# Shaping a nanobody against a Bacillales protein

The starting design is a 114-residue nanobody. Its target is a Bacillales protein annotated as containing a light-independent protochlorophyllide reductase subunit B-like C-terminal domain. All structures and binding effects described here are computed, and none has been tested by experiment.

Target sequence: MKWQDESAQLLDELMKPLPVFVRPMAKKSIKSKVEQVAQQAGAEEVNKDHVVRGYIMAAPDKSRAVTALEANQIDLSPYADLLK

Starting design: QVQLQESGGGLVQAGGSLRLSCAASGSLGSINLMGWYRQAPGKQREFVAISHNGETIYAGSVKGRFTISRDNAKNTVYLQMNSLEPEDTAVYYCNVILLAGQYWGQGTQVTVSA

Structure prediction before any mutation:
């Protein structure tokens, strides 16, 4: 599935809190979840909205997910229901 | 909050086997890497093995002798240690890496006598 450049860059930034040697393993797993979000939305390409949604859904600690997304200058107002 | 409970350490003769277990409680989410590190006296903590979503990574020094496995229904990771050598003597630590955090067990001593 094709990814917009900004979406791929955001995913890479979101992996940075993880130890370097496990990032490929974690990135592969969250990439799969993000593509599922894009496919369910009927999209042909992954955009940043799909990445944000997939990231939130994969994180059990919503407060830490919020911190990471805000550090990447993401407006969280569209995602309030997922963050509840 | 993740709590880790380790078991299975002990004293064993060279060539012997031990099986370590670590049960995680709490919510792990879909991104949870579970594994093992070890620390011998006077040395830095070193990576042993880690597992996520059916994939595994081993330190070269244990490849072929140690096997990591998981029971995802119980959130439990196992380390089967075969052909143990005195150089494997260390405190073994359970490690869980979540998308936004890391957790460690208290450690369990493994001693391999010549």
């Amino acid at each position: 599935m094709k990814w917009q450049d900004e979406s791929a860059q955001l995913l890479d930034e979101l992996m940075k809190p993880l130890p370097v040697f496990v990032r490929p393993m974690a990135k592969k797993s969250i990439k799969s979840k993000v593509e599922q979000v894009a496919q369910q939305a009927g999209a042909e390409e992954v955009n940043k909205d799909h990445v944000v949604r997939g990231y939130i859904m994969a994180a059990p600690d919503k407060s830490r997910a919020v911190t990471a997304l805000e550090a990447n200058q993401i407006d969280l107002s569209p995602y309030a229901d997922l963050l509840k | 909050q993740v709590q880790l409970q380790e078991s299975g350490g002990g004293l064993v003769q060279a060539g012997g086997s031990l099986r370590l277990s670590c049960a995680a409680s709490g919510s792990l989410g879909s991104i949870n890497l579970m594994g093992w590190y070890r620390q011998a006296p006077g040395k830095q903590r070193e990576f042993v093995a880690i597992s996520h979503n059916g994939e595994t990574i081993y330190a070269g020094s244990v490849k072929g002798r140690f096997t990591i496995s998981r029971d995802n229904a119980k959130n439990t990771v196992y380390l089967q240690m075969n052909s143990l050598e005195p150089e494997d003597t260390a405190v073994y630590y359970c490690n869980v890496i979540l998308l936004a955090g890391q957790y460690w067990g208290q450690g369990t001593q493994v001693t391999v006598s010549a």

Numbering runs sequentially along each chain, without an antibody scheme. The nanobody sits on a largely helical surface, using its three binding loops (CDRs) and part of its framework.

In CDR1, Ile31 rests against target Ser29, Ile30 and Ala58, while Leu33 meets target Val22 and Met25. In CDR2, Ile50, His52 and Ile57 gather around the same Val22 and Met25, and Glu55 forms a salt bridge with target Lys28. CDR3 reaches target Pro19, Val22, Tyr55, Ala58, Ala59 and Arg64, and framework Phe47 lies against target Phe21.

Each round makes one swap in the parent sequence, meaning the best design so far.

## Round 1: H52F

The H52F swap in CDR2 is predicted to be detrimental. Binder His52 lies against target Met25 and hydrogen-bonds to target Ser29. Phenylalanine keeps a ring but has no polar side-chain atoms, so losing that bond is a plausible cause. The variant cannot be placed reliably on the target, however, leaving its contacts unknown. His52 stays.

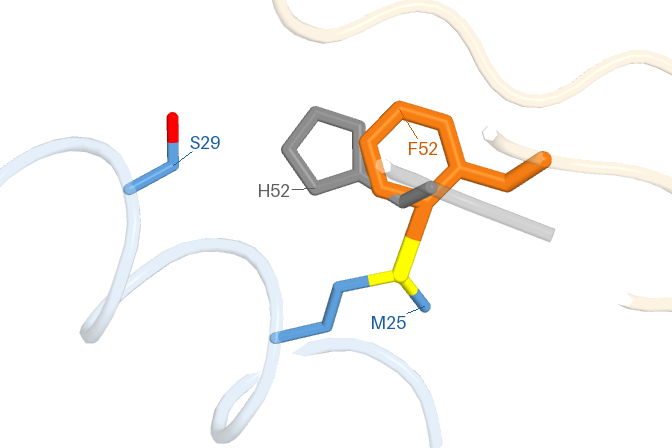
H52F is shown with the old side chain in gray, the new one in orange, and target Met25 and Ser29 in blue. These views use one predicted model apiece and draw its polar contacts as dashes; some don't hold up in repeat predictions, and the text doesn't count them.

## Round 2: S30D

Carrying S30D, the modeled complex appears as stable as that of the parent sequence. Ser30 in CDR1 only grazes target Ala58, whereas aspartate forms a salt bridge with target Lys33. Charge pairs at a protein surface often gain little because both partners already interact well with water, which may apply here. The swap is not kept.

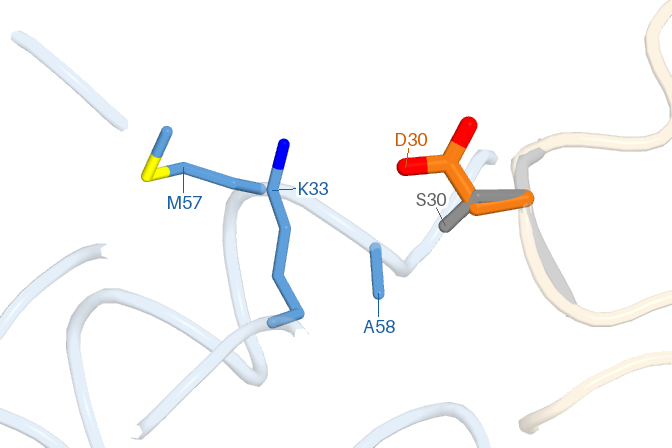
S30D is shown with target Lys33, Met57 and Ala58.

## Round 3: I57L

With I57L, the predicted association with the target seems to hold. Both isoleucine and leucine at this CDR2 position rest against target Met25. They are hydrophobic isomers, so this contact apparently tolerates a change in branching. The parent sequence keeps Ile57.

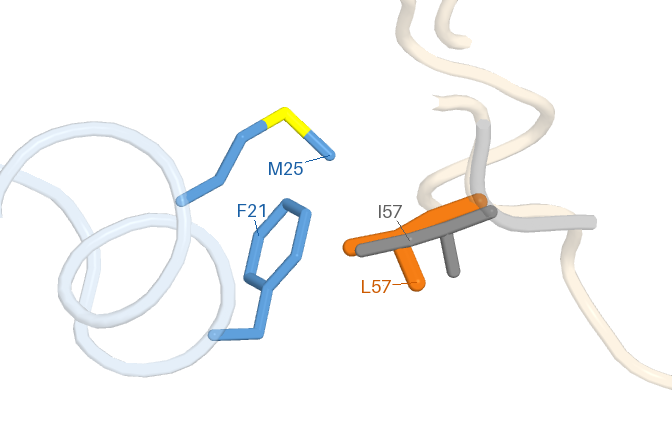
I57L is shown with target Phe21 and Met25.

## Round 4: T56I

The T56I variant is predicted to bind about as well as the parent sequence. Thr56 in CDR2 just brushes target Met25, and isoleucine makes no lasting contact with the target. The added hydrophobic surface probably has nothing to bury itself against, and the swap is set aside.

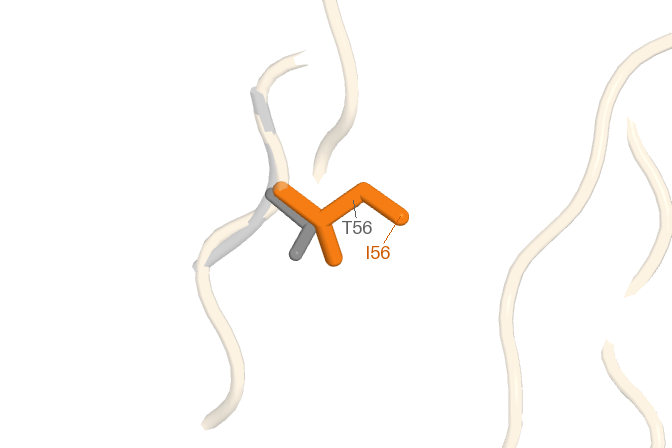
T56I is shown with no target residue close enough to be drawn.

## Round 5: L98E

According to the structural model, L98E leaves binding essentially unaffected. Leu98 in CDR3 makes only glancing contact with target Leu18 and Pro60, while glutamate settles against Pro60. Its methylene groups may stand in for leucine beside the proline ring, though its charge gains no salt bridge. Leu98 remains.

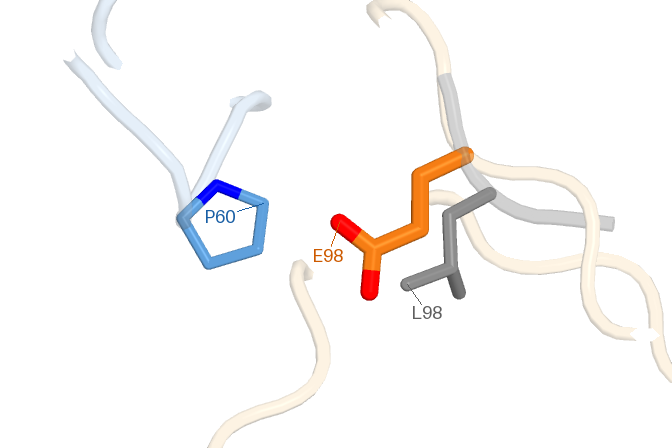
L98E is shown with target Pro60.

## Round 6: G101S

With G101S in place, predicted binding is stronger than for the parent sequence. Gly101 in CDR3 scarcely reaches target Arg64, but serine sits against it. The small side chain may fill a gap, and replacing glycine may also reduce the loop's flexibility. G101S is carried forward.

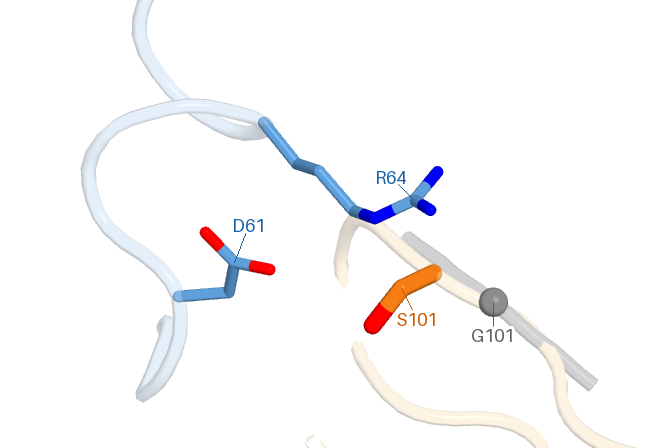
G101S is shown with target Asp61 and Arg64.

## Round 7: S27D

The computed verdict on S27D is that it is beneficial. Ser27 in CDR1 skims target Pro60, and aspartate makes fuller contact with that ring. No salt bridge appears for the new side chain, so a closer fit is the more direct explanation, although longer-range charge effects remain possible. S27D joins G101S in the parent sequence.

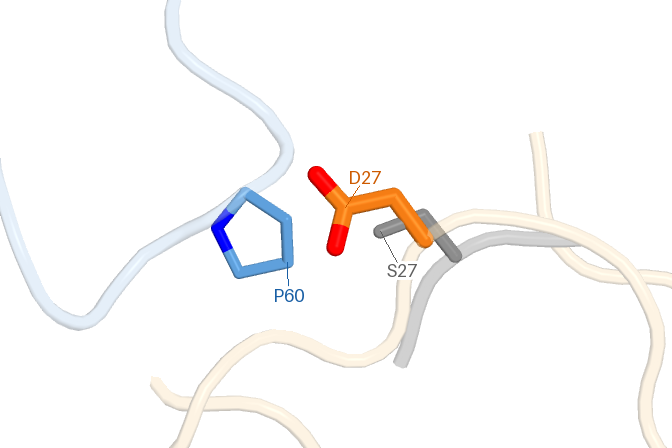
S27D is shown with target Pro60.

## Round 8: T56I

Carrying T56I, now alongside Asp27 and Ser101, the modeled complex appears as stable as that of the parent sequence. Threonine and isoleucine both make only marginal contact with target Met25. The same result in two backgrounds suggests that this side chain contributes little to the interface. Thr56 is retained.

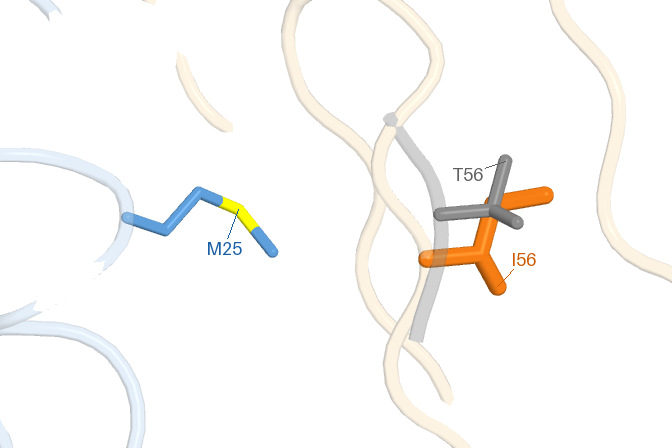
T56I is shown with target Met25.

## Round 9: H52M

With H52M, the modeled association seems to deteriorate. Methionine preserves the contact with target Met25 but loses the hydrogen bond to target Ser29. Both an aromatic and a flexible nonpolar replacement have now fared worse, which suggests that the polar ring of binder His52 matters. The swap is dropped.

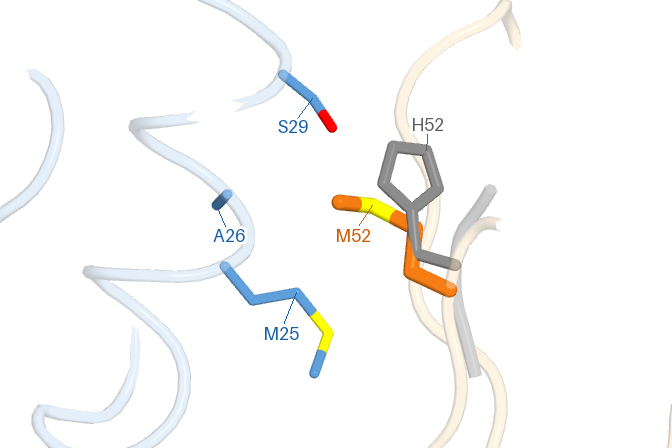
H52M is shown with target Met25, Ala26 and Ser29.

## Round 10: L98S

The L98S variant is expected to bind the target worse. In the current parent sequence, binder Leu98 rests against target Pro60, and serine does too. Elsewhere, binder Asp27 loses its contact with Pro60, while binder His52 and Leu99 gain packing against target Ser29 and Ala59, respectively.

Those gains apparently do not compensate. Leu98 may help hold an arrangement that lets both CDR1 and CDR3 meet the proline. The glutamate tolerated earlier is longer than serine and was tried before Asp27 was present. Leu98 stays.

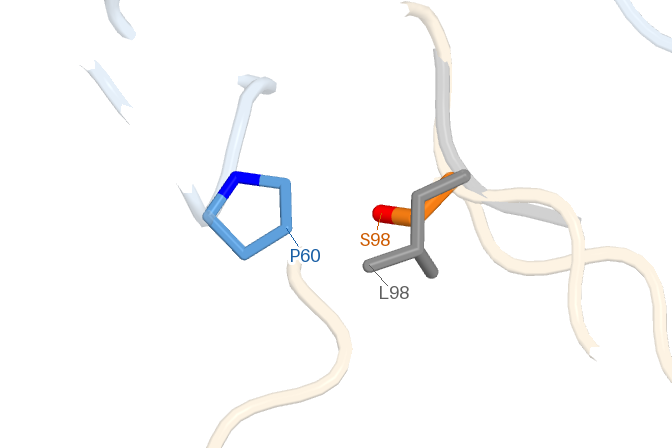
L98S is shown with target Pro60.

## Round 11: L98W

According to the structural model, L98W greatly decreases binding. Tryptophan reaches target Ala59 as well as Pro60, but binder Asp27 again loses Pro60, and binder Leu99 gives up target Ala58 while gaining target Met15. The bulky ring probably displaces its neighbors, a reminder that a side chain can touch more of the target while the whole interface suffers. The parent sequence is unchanged.

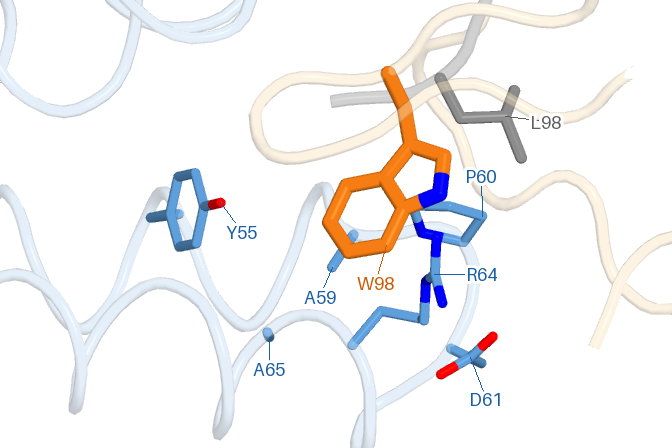
L98W is shown with target Tyr55, Ala59, Pro60, Asp61, Arg64 and Ala65.

## Round 12: L33S

With L33S in place, predicted binding is far weaker than for the parent sequence. Leu33 in CDR1 covers target Val22 and Met25, whereas serine hardly reaches Val22. Binder Ile50 shifts from target Val22 to Phe21, and binder His52 gains a hydrogen bond to the backbone of target Met25. The likely cost is a hydrophobic patch left poorly covered by a small polar residue. The swap is discarded.

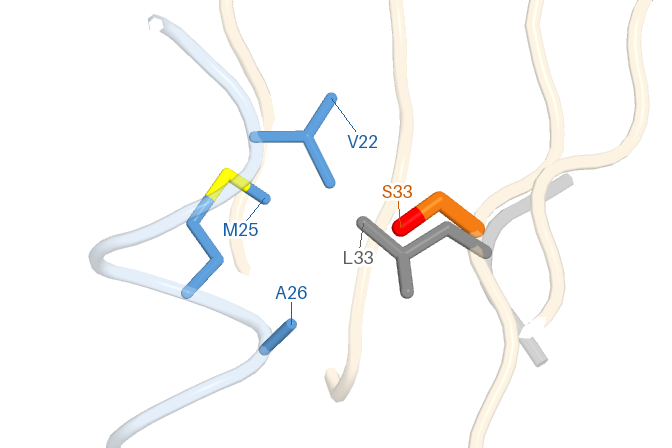
L33S is shown with target Val22, Met25 and Ala26.

## Round 13: L99Y

The L99Y swap is computed to be strongly detrimental. Leu99 in CDR3 nestles among target Ile30, Tyr55 and Ala58. The variant yields no trustworthy bound arrangement, so tyrosine's contacts cannot be read. One reasonable inference is that this hydrophobic site cannot accommodate a longer, rigid side chain with a polar tip. Leu99 is kept.

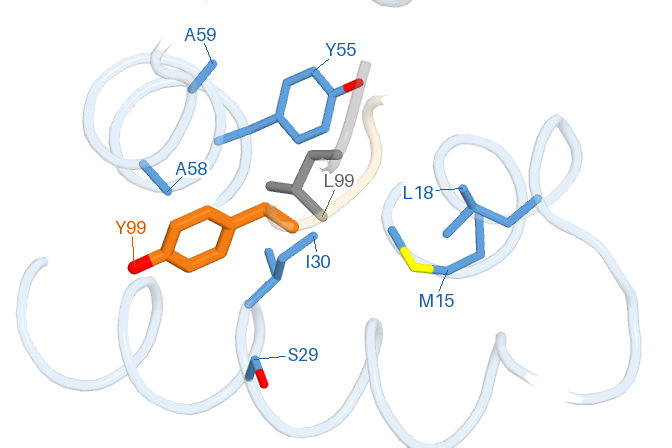
L99Y is shown with target Met15, Leu18, Ser29, Ile30, Tyr55, Ala58 and Ala59.

## Round 14: G29Y

Carrying G29Y, the modeled complex appears far less stable than that of the parent sequence. Gly29 in CDR1 only lightly touches target Pro60, and the variant's position on the target is too uncertain for contacts to explain the result. There may be no room for tyrosine, or the loop may need a backbone shape that favors glycine. Gly29 remains.

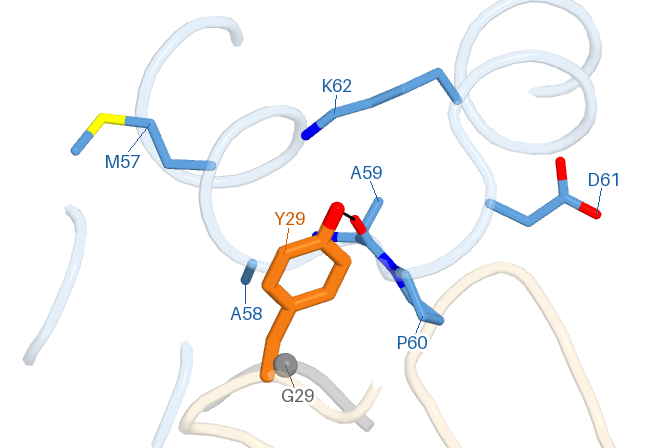
G29Y is shown with the target stretch from Met57 to Lys62.

## Round 15: L33F

With L33F, the predicted association seems to improve. Phenylalanine keeps leucine's contacts with target Val22 and Met25 and extends to target Ala26. Binder Ile50 also gains target Phe21, while binder Leu99 loses target Ile30. Read together with L33S, this suggests that the helical patch rewards fuller hydrophobic coverage. L33F enters the parent sequence.

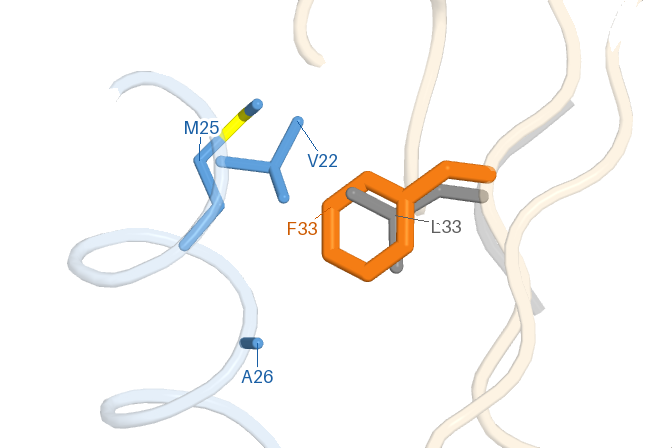
L33F is shown with target Val22, Met25 and Ala26.

## Round 16: D27S

The D27S variant is predicted to bind the target worse. Restoring the original serine reduces the contact with target Pro60 to a faint one. This mirrors round 7 and indicates that binder Asp27 still contributes with Phe33 present. Asp27 stays.

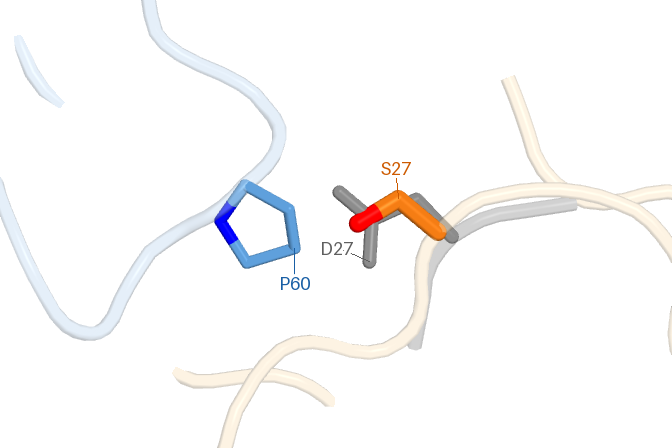
D27S is shown with target Pro60.

## The final design

The best design overall is the one from round 15, carrying S27D, L33F and G101S. It is predicted to bind far better than the starting design, with moderate confidence in the modeled interface.

Final design: QVQLQESGGGLVQAGGSLRLSCAASGDLGSINFMGWYRQAPGKQREFVAISHNGETIYAGSVKGRFTISRDNAKNTVYLQMNSLEPEDTAVYYCNVILLASQYWGQGTQVTVSA

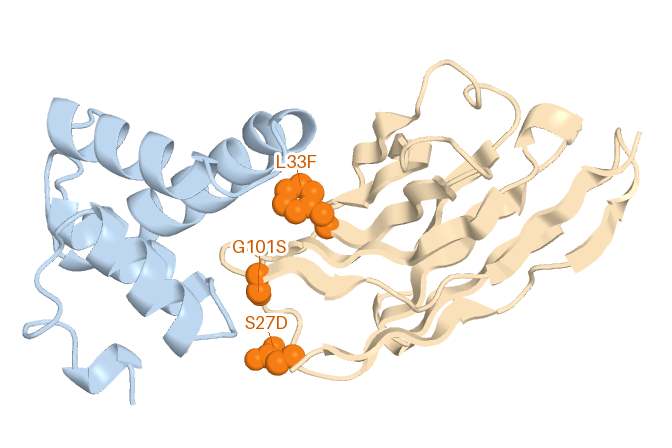
The final complex is shown with the target in pale blue, the binder in pale orange, and the side chains changed by S27D, L33F and G101S as orange spheres.

## What this target wants from a binder

The predictions favor hydrophobic coverage of target Phe21, Val22, Met25 and Ala26. Phenylalanine is the best residue tried at binder position 33, and either isoleucine or leucine serves at 57. Nearby, they prefer binder His52, probably for its hydrogen bond to target Ser29. Other contacts in the final model were never varied: binder Tyr37, Phe47 and Ile50 on target Phe21, binder Ile31 on target Ser29, Ile30 and Ala58, and the salt bridge from binder Glu55 to target Lys28.

From target Tyr55 to Arg64, the predictions favor a close fit with modest side chains. On the binder, that means aspartate at 27, glycine at 29, leucine at 98 and 99, and serine at 101.

They disfavor tyrosine at binder positions 29 and 99, tryptophan at 98, serine at 33 or 98, and nonpolar replacements for His52. An added salt bridge from position 30 or extra hydrophobicity at 56 brings no predicted gain.